The target is a CYTH domain-containing protein.

Target sequence: MTEIEIRGKLTKEEFYKLEYFLEKTTKLKDTYKRLSVDLSPGFDPETRSWKQSKFDLRLKKSGNSEKISLKVGEFHLKEREEIEVKIKEGEFLDALKLLETLGFNKGMIYFWESWEYEYQDFEVKISKYSDSYYTWEIESDDPVKDPNELAKTLSLKPYTEEEYKKAIDWENQNVHKLYTLELVDKLLKE

Starting minibinder sequence: VPPRRRFPSLNEFLRTGFQAALRTRGLPVEGSLGQFQRFRARALDRLERNAPGTELYRDLKAS

In silico complex, binder last:
């Protein structure tokens, strides 16, 4: 079975060409900026990764929604649970300072902007992480609709599974940032 | 079937996180109530000094 969602990268030029095409030919469904701060324990700043962990601790901001998220559990032993605490708008940094005081002070910052389009019953999302890093995703909820056919039509080359794993590692080294409170403060103002 | 998402109090959140942190470090969770209470007291003191007007502080204090 082909995957429901496929993805790849875009050059800056490809991103703006695709954005222009989508804006002219289809419906913009949503746009958003997202900030995610991952402070899960066991972070290794040298590899910019986590050893296996049975809990994730993240602070997320998307539009007006600000939350602390905890995911706990082992898939093979117990049902996993996601627990979220809402952060009042304007208190995101206060929550981070609290977590730092409690020993959660190492991790990664993820920051990006996305545009979601509806095209021929596919969802097409393009995202900007920096002036030099852009991605696309195509997804269909309809199992008879193959996202790869749309990717061909749009001249997009999806990652293989192996390429995607390498892209994730590369992104952690080159795109996403090591956590500091100062950098989060700057990103909240953008 | 994944469990339904819920919004616990900050106290419940901190307790769950504290226990998970002990597990990832290979430390026992049984008998850790006193350790958690000191952890919680530190968090509350920090919020009281640095952010007393926040919902974070009011939520934790009310627990």

All structures and binding changes described here are computed predictions, not experimental observations.

## Candidate 1

Problem: Binder P8, in a loop just after a short strand, rests against target I83. Is P8V a favourable change for binding?

Solution: Yes, it is predicted to be highly favourable, and this candidate becomes the incumbent, the design to beat. V8 keeps the I83 contact and adds a backbone-to-backbone hydrogen bond with target E84. Proline lacks a backbone NH, so valine probably lets the binder pair further along the target's strand.

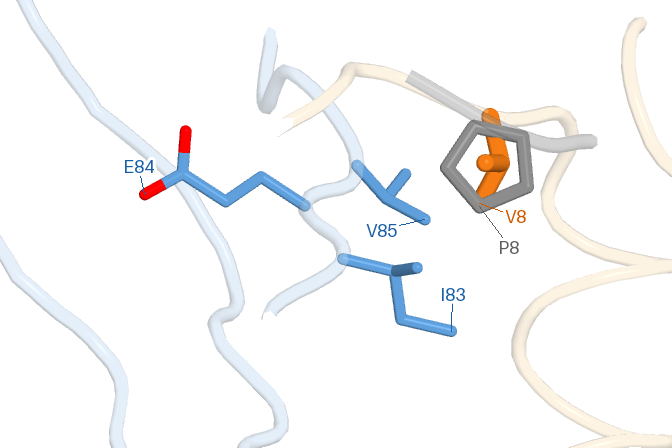
P8V beside target I83, E84 and V85, with the old side chain gray, the new one orange and target residues blue. In every panel, a dashed line is a polar contact in that particular model; the text follows the consensus of the predictions, so the two can differ.

## Candidate 2

Problem: Binder F13, in helix 1, nestles among target L57, I68, S69, L70, I83 and V85, while binder loop residue T54 meets target E91 and D94. What is the net effect of F13Y+T54I?

Solution: A large predicted loss in binding, so the incumbent stays. The candidate cannot be placed reliably on the target. Burying a hydroxyl in F13's greasy pocket may be costly, but T54I could also be responsible.

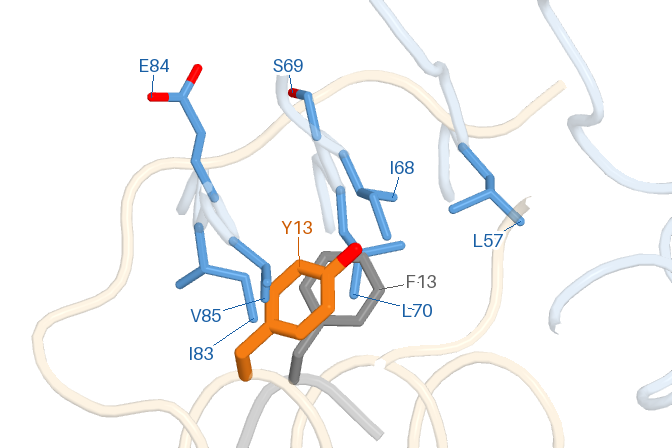
F13Y, overlaid on the incumbent's pose, among target L57, I68, L70, I83 and V85.

## Candidate 3

Problem: Binder E55, in helix 3, lies against target K88 and hydrogen-bonds through its backbone to target E91. True or false: the E55Y candidate and the incumbent bind about equally?

Solution: False; the candidate is predicted to bind worse and is dropped. Y55 keeps both interactions, so the contacts do not explain the loss.

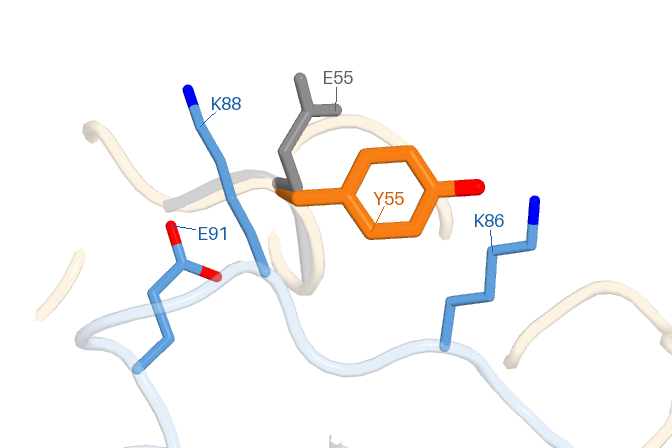
E55Y with target K86, K88 and E91.

## Candidate 4

Problem: F7, on the binder's strand, touches target K67, E84, V85 and K86. What does F7N do to the strength of the complex?

Solution: Nothing notable in the prediction, and F7 stays. N7 retains only the K86 contact, which suggests that the ring's broader packing contributes little.

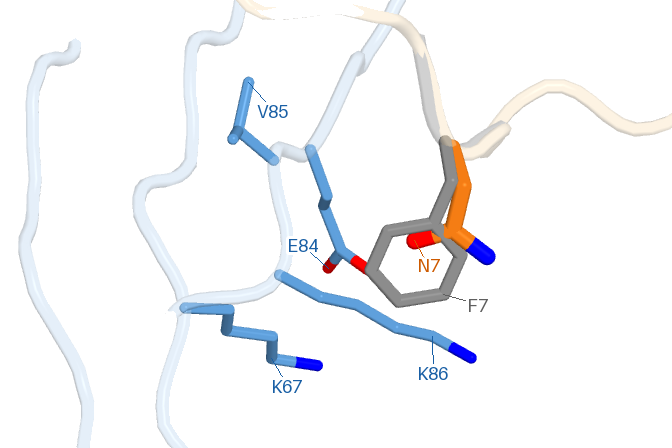
F7N with target K67, E84, V85 and K86.

## Candidate 5

Problem: Binder L47, in helix 2, contacts target L98, and binder L56, in helix 3, contacts target A95. Rate L47A+L56M: helps, hurts, or neutral?

Solution: It hurts predicted binding badly, and the incumbent stands. A47 hardly reaches L98, while M56 spreads over target I68, A95 and L98. Shortening L47 plausibly leaves a gap in the hydrophobic packing, though this pair alone cannot separate the mutations.

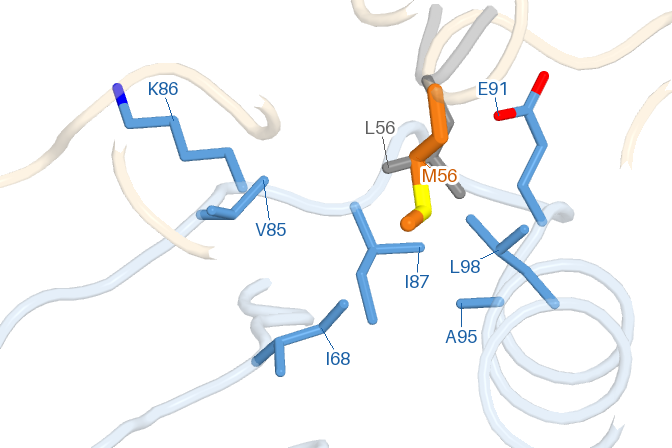
L56M among target residues including I68, A95 and L98.

## Candidate 6

Problem: Binder A43, in helix 2, sits against target L102, and binder T54 against target E91 and D94. Is A43F+T54K favourable for binding?

Solution: No, it is predicted to be strongly unfavourable and is discarded. No trustworthy bound arrangement emerges, so the new contacts are unknown. Phenylalanine may overfill a space suited to alanine, or the loop may not accommodate lysine.

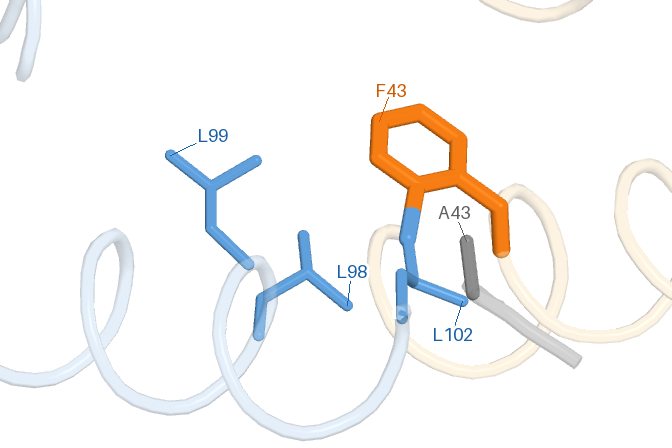
A43F with target L98, L99 and L102.

## Candidate 7

Problem: Binder F7 lies over target K67, E84, V85 and K86, and binder L56 touches target A95. What is the net effect of F7Y+L56M?

Solution: No net effect is predicted, and neither mutation is kept. Y7 contacts target E84 and K86, and M56 contacts target D94 and A95. Methionine seems tolerable here, pointing to L47A as the likelier cause of candidate 5's loss.

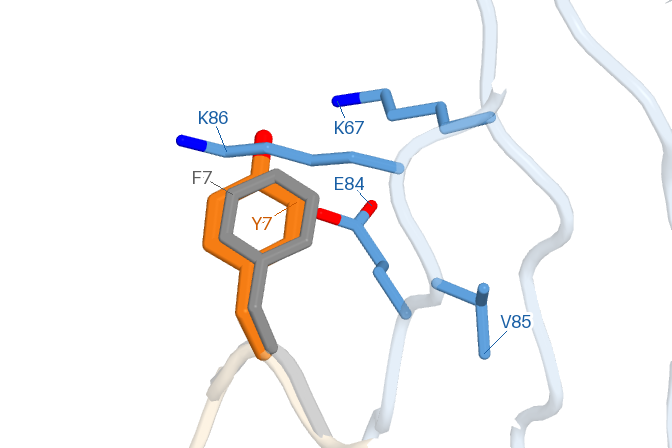
F7Y with target K67, E84, V85 and K86.

## Candidate 8

Problem: F7L replaces the same binder ring, which touches target K67, E84, V85 and K86, with an aliphatic side chain. True or false: this candidate and the incumbent bind about equally?

Solution: True, as modelled, so the incumbent remains. L7 touches only E84, and binder R5 stops packing against that residue. With three different replacements tolerated, the side chain at position 7 appears to matter little.

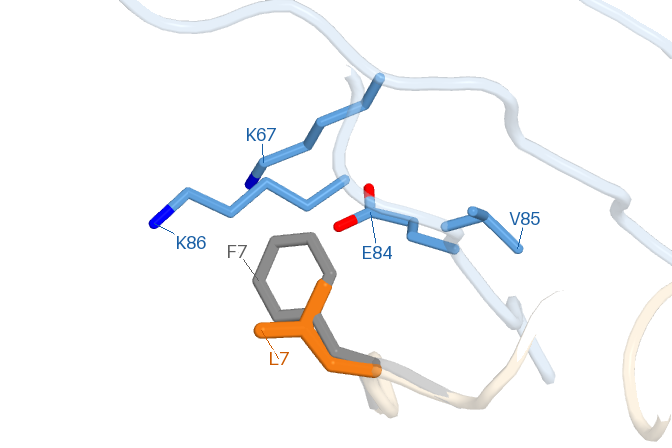
F7L with target K67, E84, V85 and K86.

## Candidate 9

Problem: Binder T24, in helix 1, touches target K54, while binder L33 and N50, in helix 2, make no lasting target contact. What does T24Q+L33E+N50D do to the strength of the complex?

Solution: It is predicted to strengthen it, and all three mutations enter the incumbent. Q24 lies against target P41, S53 and K54 and hydrogen-bonds to the backbone of target Q52 and K54. Binder L56 also regains contact with target D94, while E33 and D50 stay off the interface. Glutamine's longer polar reach may help, but its contribution is not isolated.

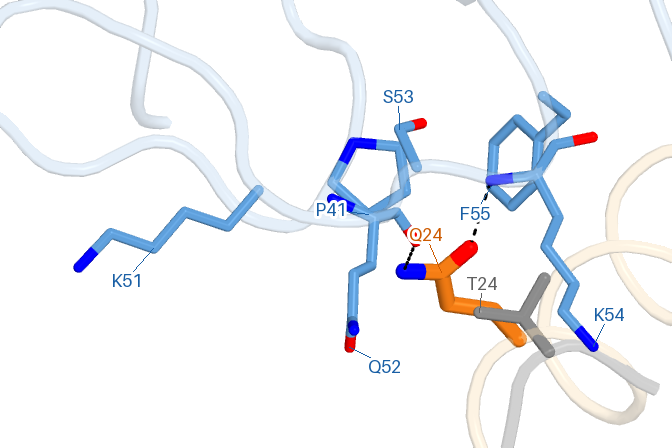
T24Q near target P41, Q52, S53 and K54.

## Candidate 10

Problem: Binder R42, in helix 2, grazes target T101, and binder L56 rests on target D94 and A95. Does R42I+L56T help, hurt, or make no difference?

Solution: It hurts predicted binding severely and is rejected. I42 still only brushes T101. T56 trades leucine's packing for hydrogen bonds to target E91, and binder Q24 loses contact with target P41. A small polar residue is probably a poor substitute for hydrophobic bulk at 56, although R42I may share the blame.

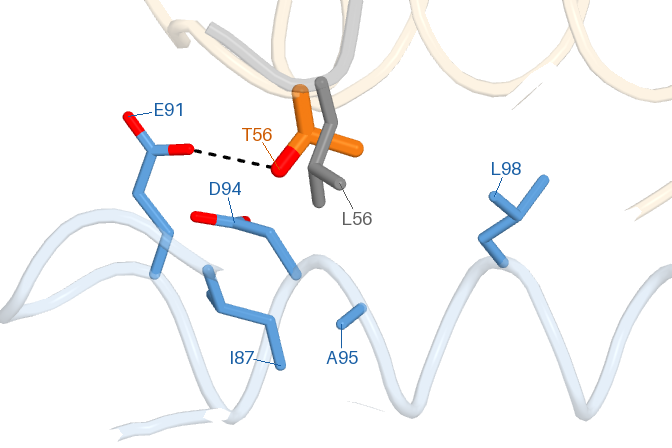
L56T near target E91, D94 and A95.

## Candidate 11

Problem: Binder strand residue R5 touches target E82 and E84, forming a salt bridge with E82 close to the like-charged target K67. Binder L10, in helix 1, skims target V85 and L98, and binder Q24 hydrogen-bonds to the backbone of target Q52 and K54. Is R5K+L10K+Q24M favourable?

Solution: No, predicted binding is weaker, and the incumbent holds. K5 loses the salt bridge, K10 hydrogen-bonds to the backbone of target K86, and M24 touches target P41, Q52 and F55 without glutamine's hydrogen bonds. A charge beside hydrophobic target residues at position 10 may be costly, as may the combined loss of polar contacts.

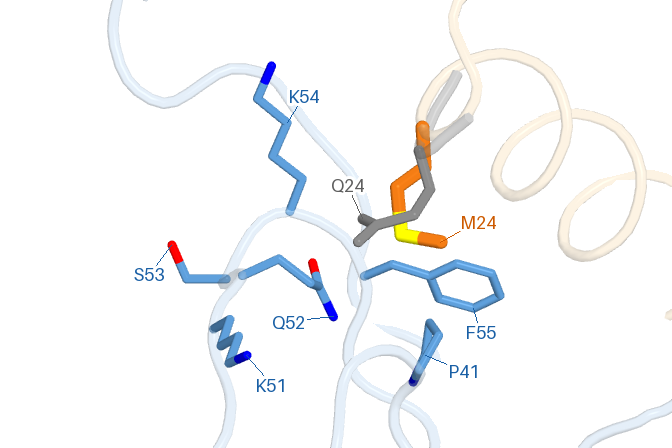
Q24M near target P41, Q52, K54 and F55.

## Candidate 12

Problem: Binder G17, in helix 1, scarcely reaches target L70, and binder R46, in helix 2, touches and hydrogen-bonds to target T101. What is the net effect of G17L+R46F?

Solution: A net gain in predicted binding, making this the new incumbent. L17 fits against target F55, L57, L70 and F104, while F46 lies along target K97, L98 and T101. Binder L10 and F39 also gain packing on target L98 and F104, respectively. Both mutations plausibly bury more hydrophobic surface, though their separate shares are unknown.

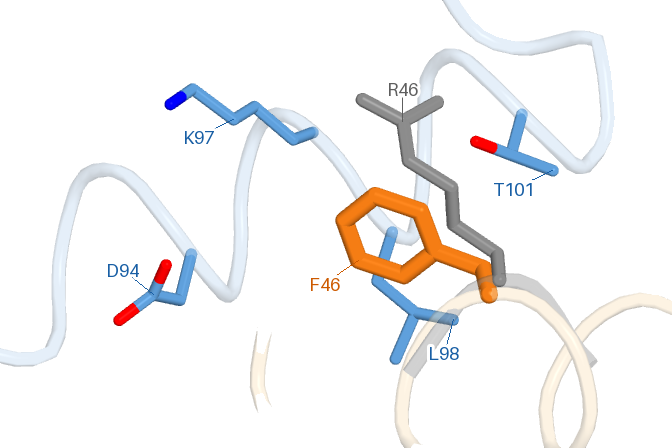
R46F with target D94, K97, L98 and T101.

## Candidate 13

Problem: Neither V1, at the binder's N-terminus, nor D45, in its helix 2, contacts the target consistently. True or false: the V1M+D45R candidate and the incumbent bind about equally?

Solution: True, by prediction, and the incumbent is unchanged. Binder R42 settles against target T101, but neither new side chain engages the target, which probably explains the tie.

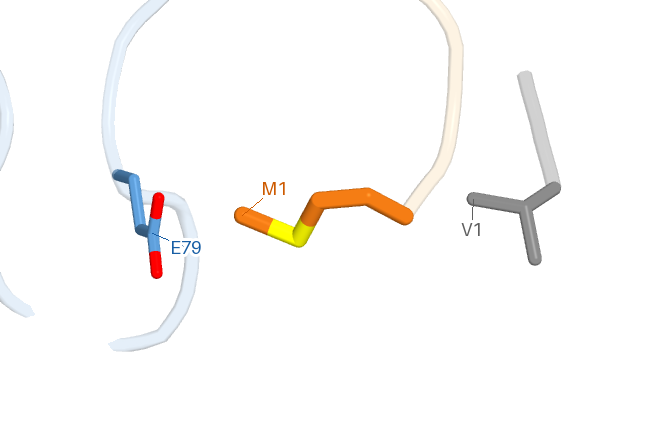
V1M near target E79, with the incumbent overlaid on the candidate's pose.

## Candidate 14

Problem: Binder loop residue R4 touches target R80 and pairs backbone to backbone with target E82. Binder R5 lies against target E82 and E84, near K67. What does R4Y+R5N do to the strength of the complex?

Solution: Nothing notable is predicted, so both arginines stay. Y4 only brushes target E81 and E82, and N5 keeps just the E82 contact. These positions may be peripheral, or relief of repulsion from K67 may offset the lost contacts.

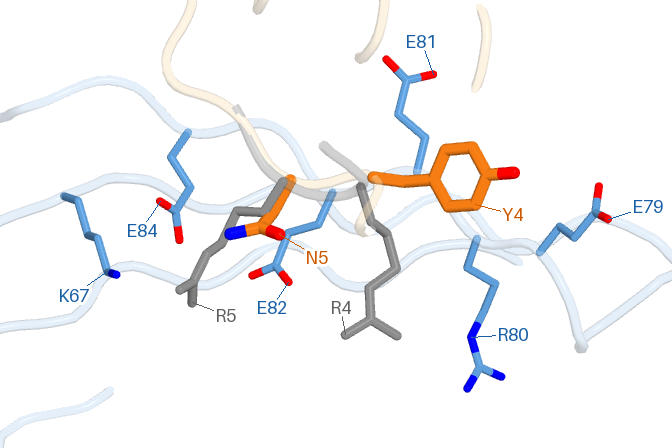
R4Y+R5N near target K67, R80, E81, E82 and E84.

## Candidate 15

Problem: Binder R5 meets target E82 and E84 beside K67, and binder E12, in helix 1, lightly touches target I83. Rate R5H+E12D: helps, hurts, or neutral?

Solution: Neutral for computed binding, and the pair is not adopted. H5 rests on E82, and D12 remains at the margin of I83. Again, arginine seems dispensable at position 5.

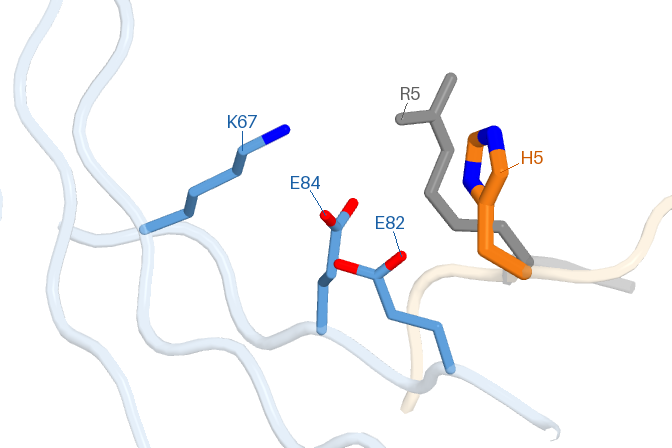
R5H with target K67, E82 and E84.

## Candidate 16

Problem: Binder N11, in helix 1, has no stable target contact. Binder T54 touches target E91 and D94, and binder E55 touches target K88 while its backbone bonds to E91. Is N11H+T54S+E55S favourable?

Solution: It is predicted to be neither favourable nor harmful, and the incumbent stays. H11 remains off the interface and S54 makes looser contact, while S55 preserves both interactions and adds a hydrogen bond to E91. Small losses and gains may cancel, and negative charge at 55 looks unnecessary.

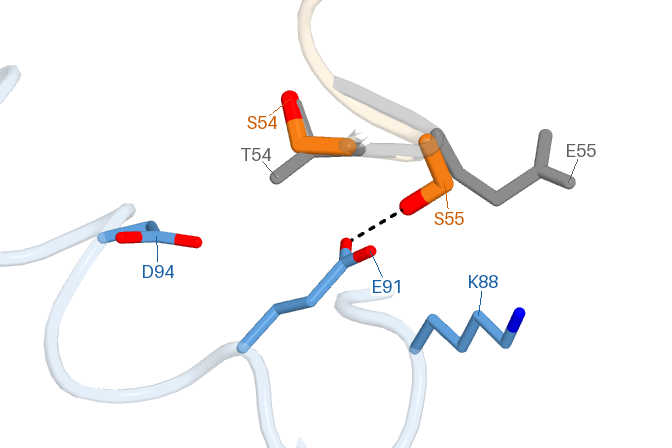
T54S+E55S with target K88, E91 and D94.

## Candidate 17

Problem: Binder strand residue R6 forms a salt bridge with target E81, touches target I83 and pairs with the backbone of target E82 and E84. Binder Q24 contacts target P41 and K54 and bonds to the backbone of Q52 and K54. What is the net effect of R6F+Q24T?

Solution: No net effect on modelled binding, so neither is carried forward. F6 retains only the backbone pairing, and T24 only packing against K54. The strand seems to depend mainly on its backbone, and the tolerated return to threonine cautions against crediting Q24 alone for candidate 9.

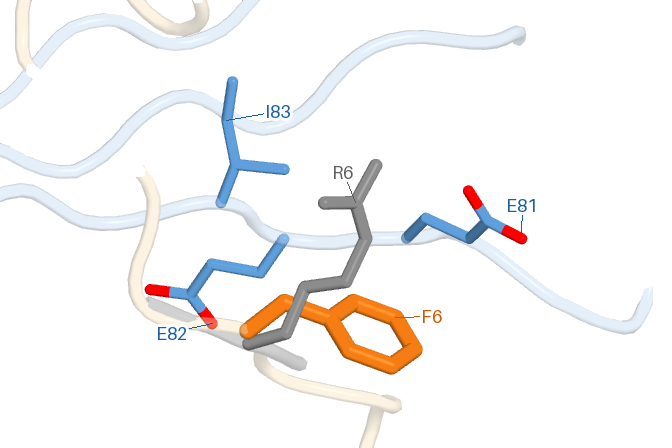
R6F with target E81, E82 and I83.

## Candidate 18

Problem: Binder R23, in helix 1, hydrogen-bonds through its backbone to target K54, and binder F46 covers target K97, L98 and T101. True or false: the R23Y+F46W candidate and the incumbent bind about equally?

Solution: True; similar binding is expected, and the incumbent stays. W46 keeps the same partners, and Y23 lies against target P41, Q52 and F55. Binder L10, F13 and L17 each lose a contact while Q19, A20 and A21 each gain one, suggesting that packing is merely redistributed.

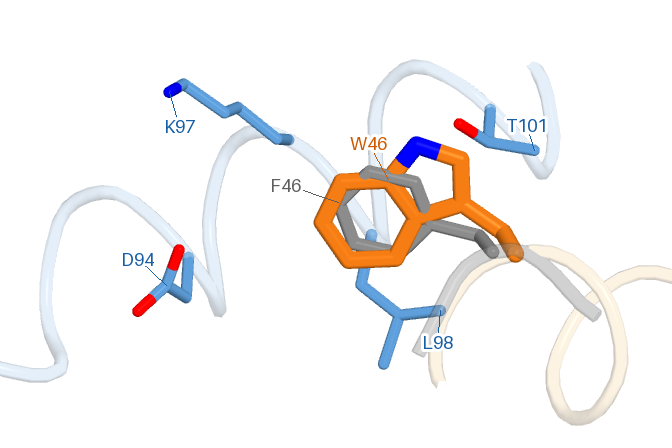
F46W with target D94, K97, L98 and T101.

## What the predictions favour

The best design is candidate 12, which carries P8V+G17L+T24Q+L33E+R46F+N50D and is predicted to bind far better than the start.

Final sequence: VPPRRRFVSLNEFLRTLFQAALRQRGLPVEGSEGQFQRFRARALDFLERDAPGTELYRDLKAS

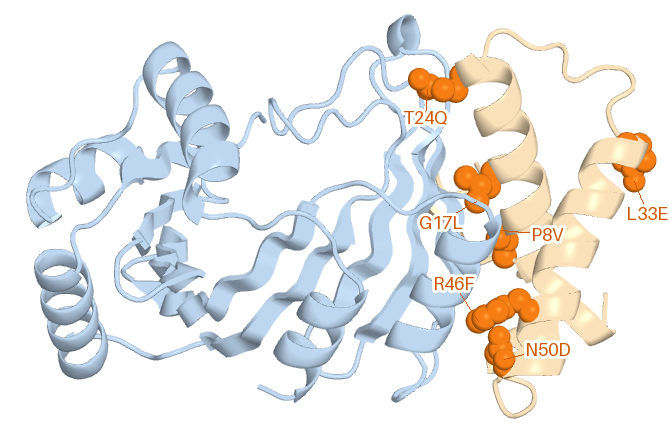
The final complex, with the target pale blue, the binder pale orange and side chains that differ from the start as orange spheres.

The predictions favour a binder strand whose backbone pairs with target E82 and E84. Position 8 benefits from a residue able to extend that pairing, and valine in place of proline is the only gain traced to a single mutation. Side chains at binder positions 4 to 7 are comparatively free to vary.

They also favour hydrophobic packing on two surfaces: binder F13 and L17 against the patch around target L57 and L70, and an aromatic at binder 46, leucine at 47 and leucine or methionine at 56 along the target helix bearing A95 and L98. Glutamine at binder 24 can reach the target's loop backbone but appears optional.

Tyrosine at binder 55 is disfavoured. On the less certain evidence of combined mutations, the predictions also argue against added polarity at 10 or 13, bulk at 43, isoleucine or lysine at 54, and smaller side chains at 47 or 56.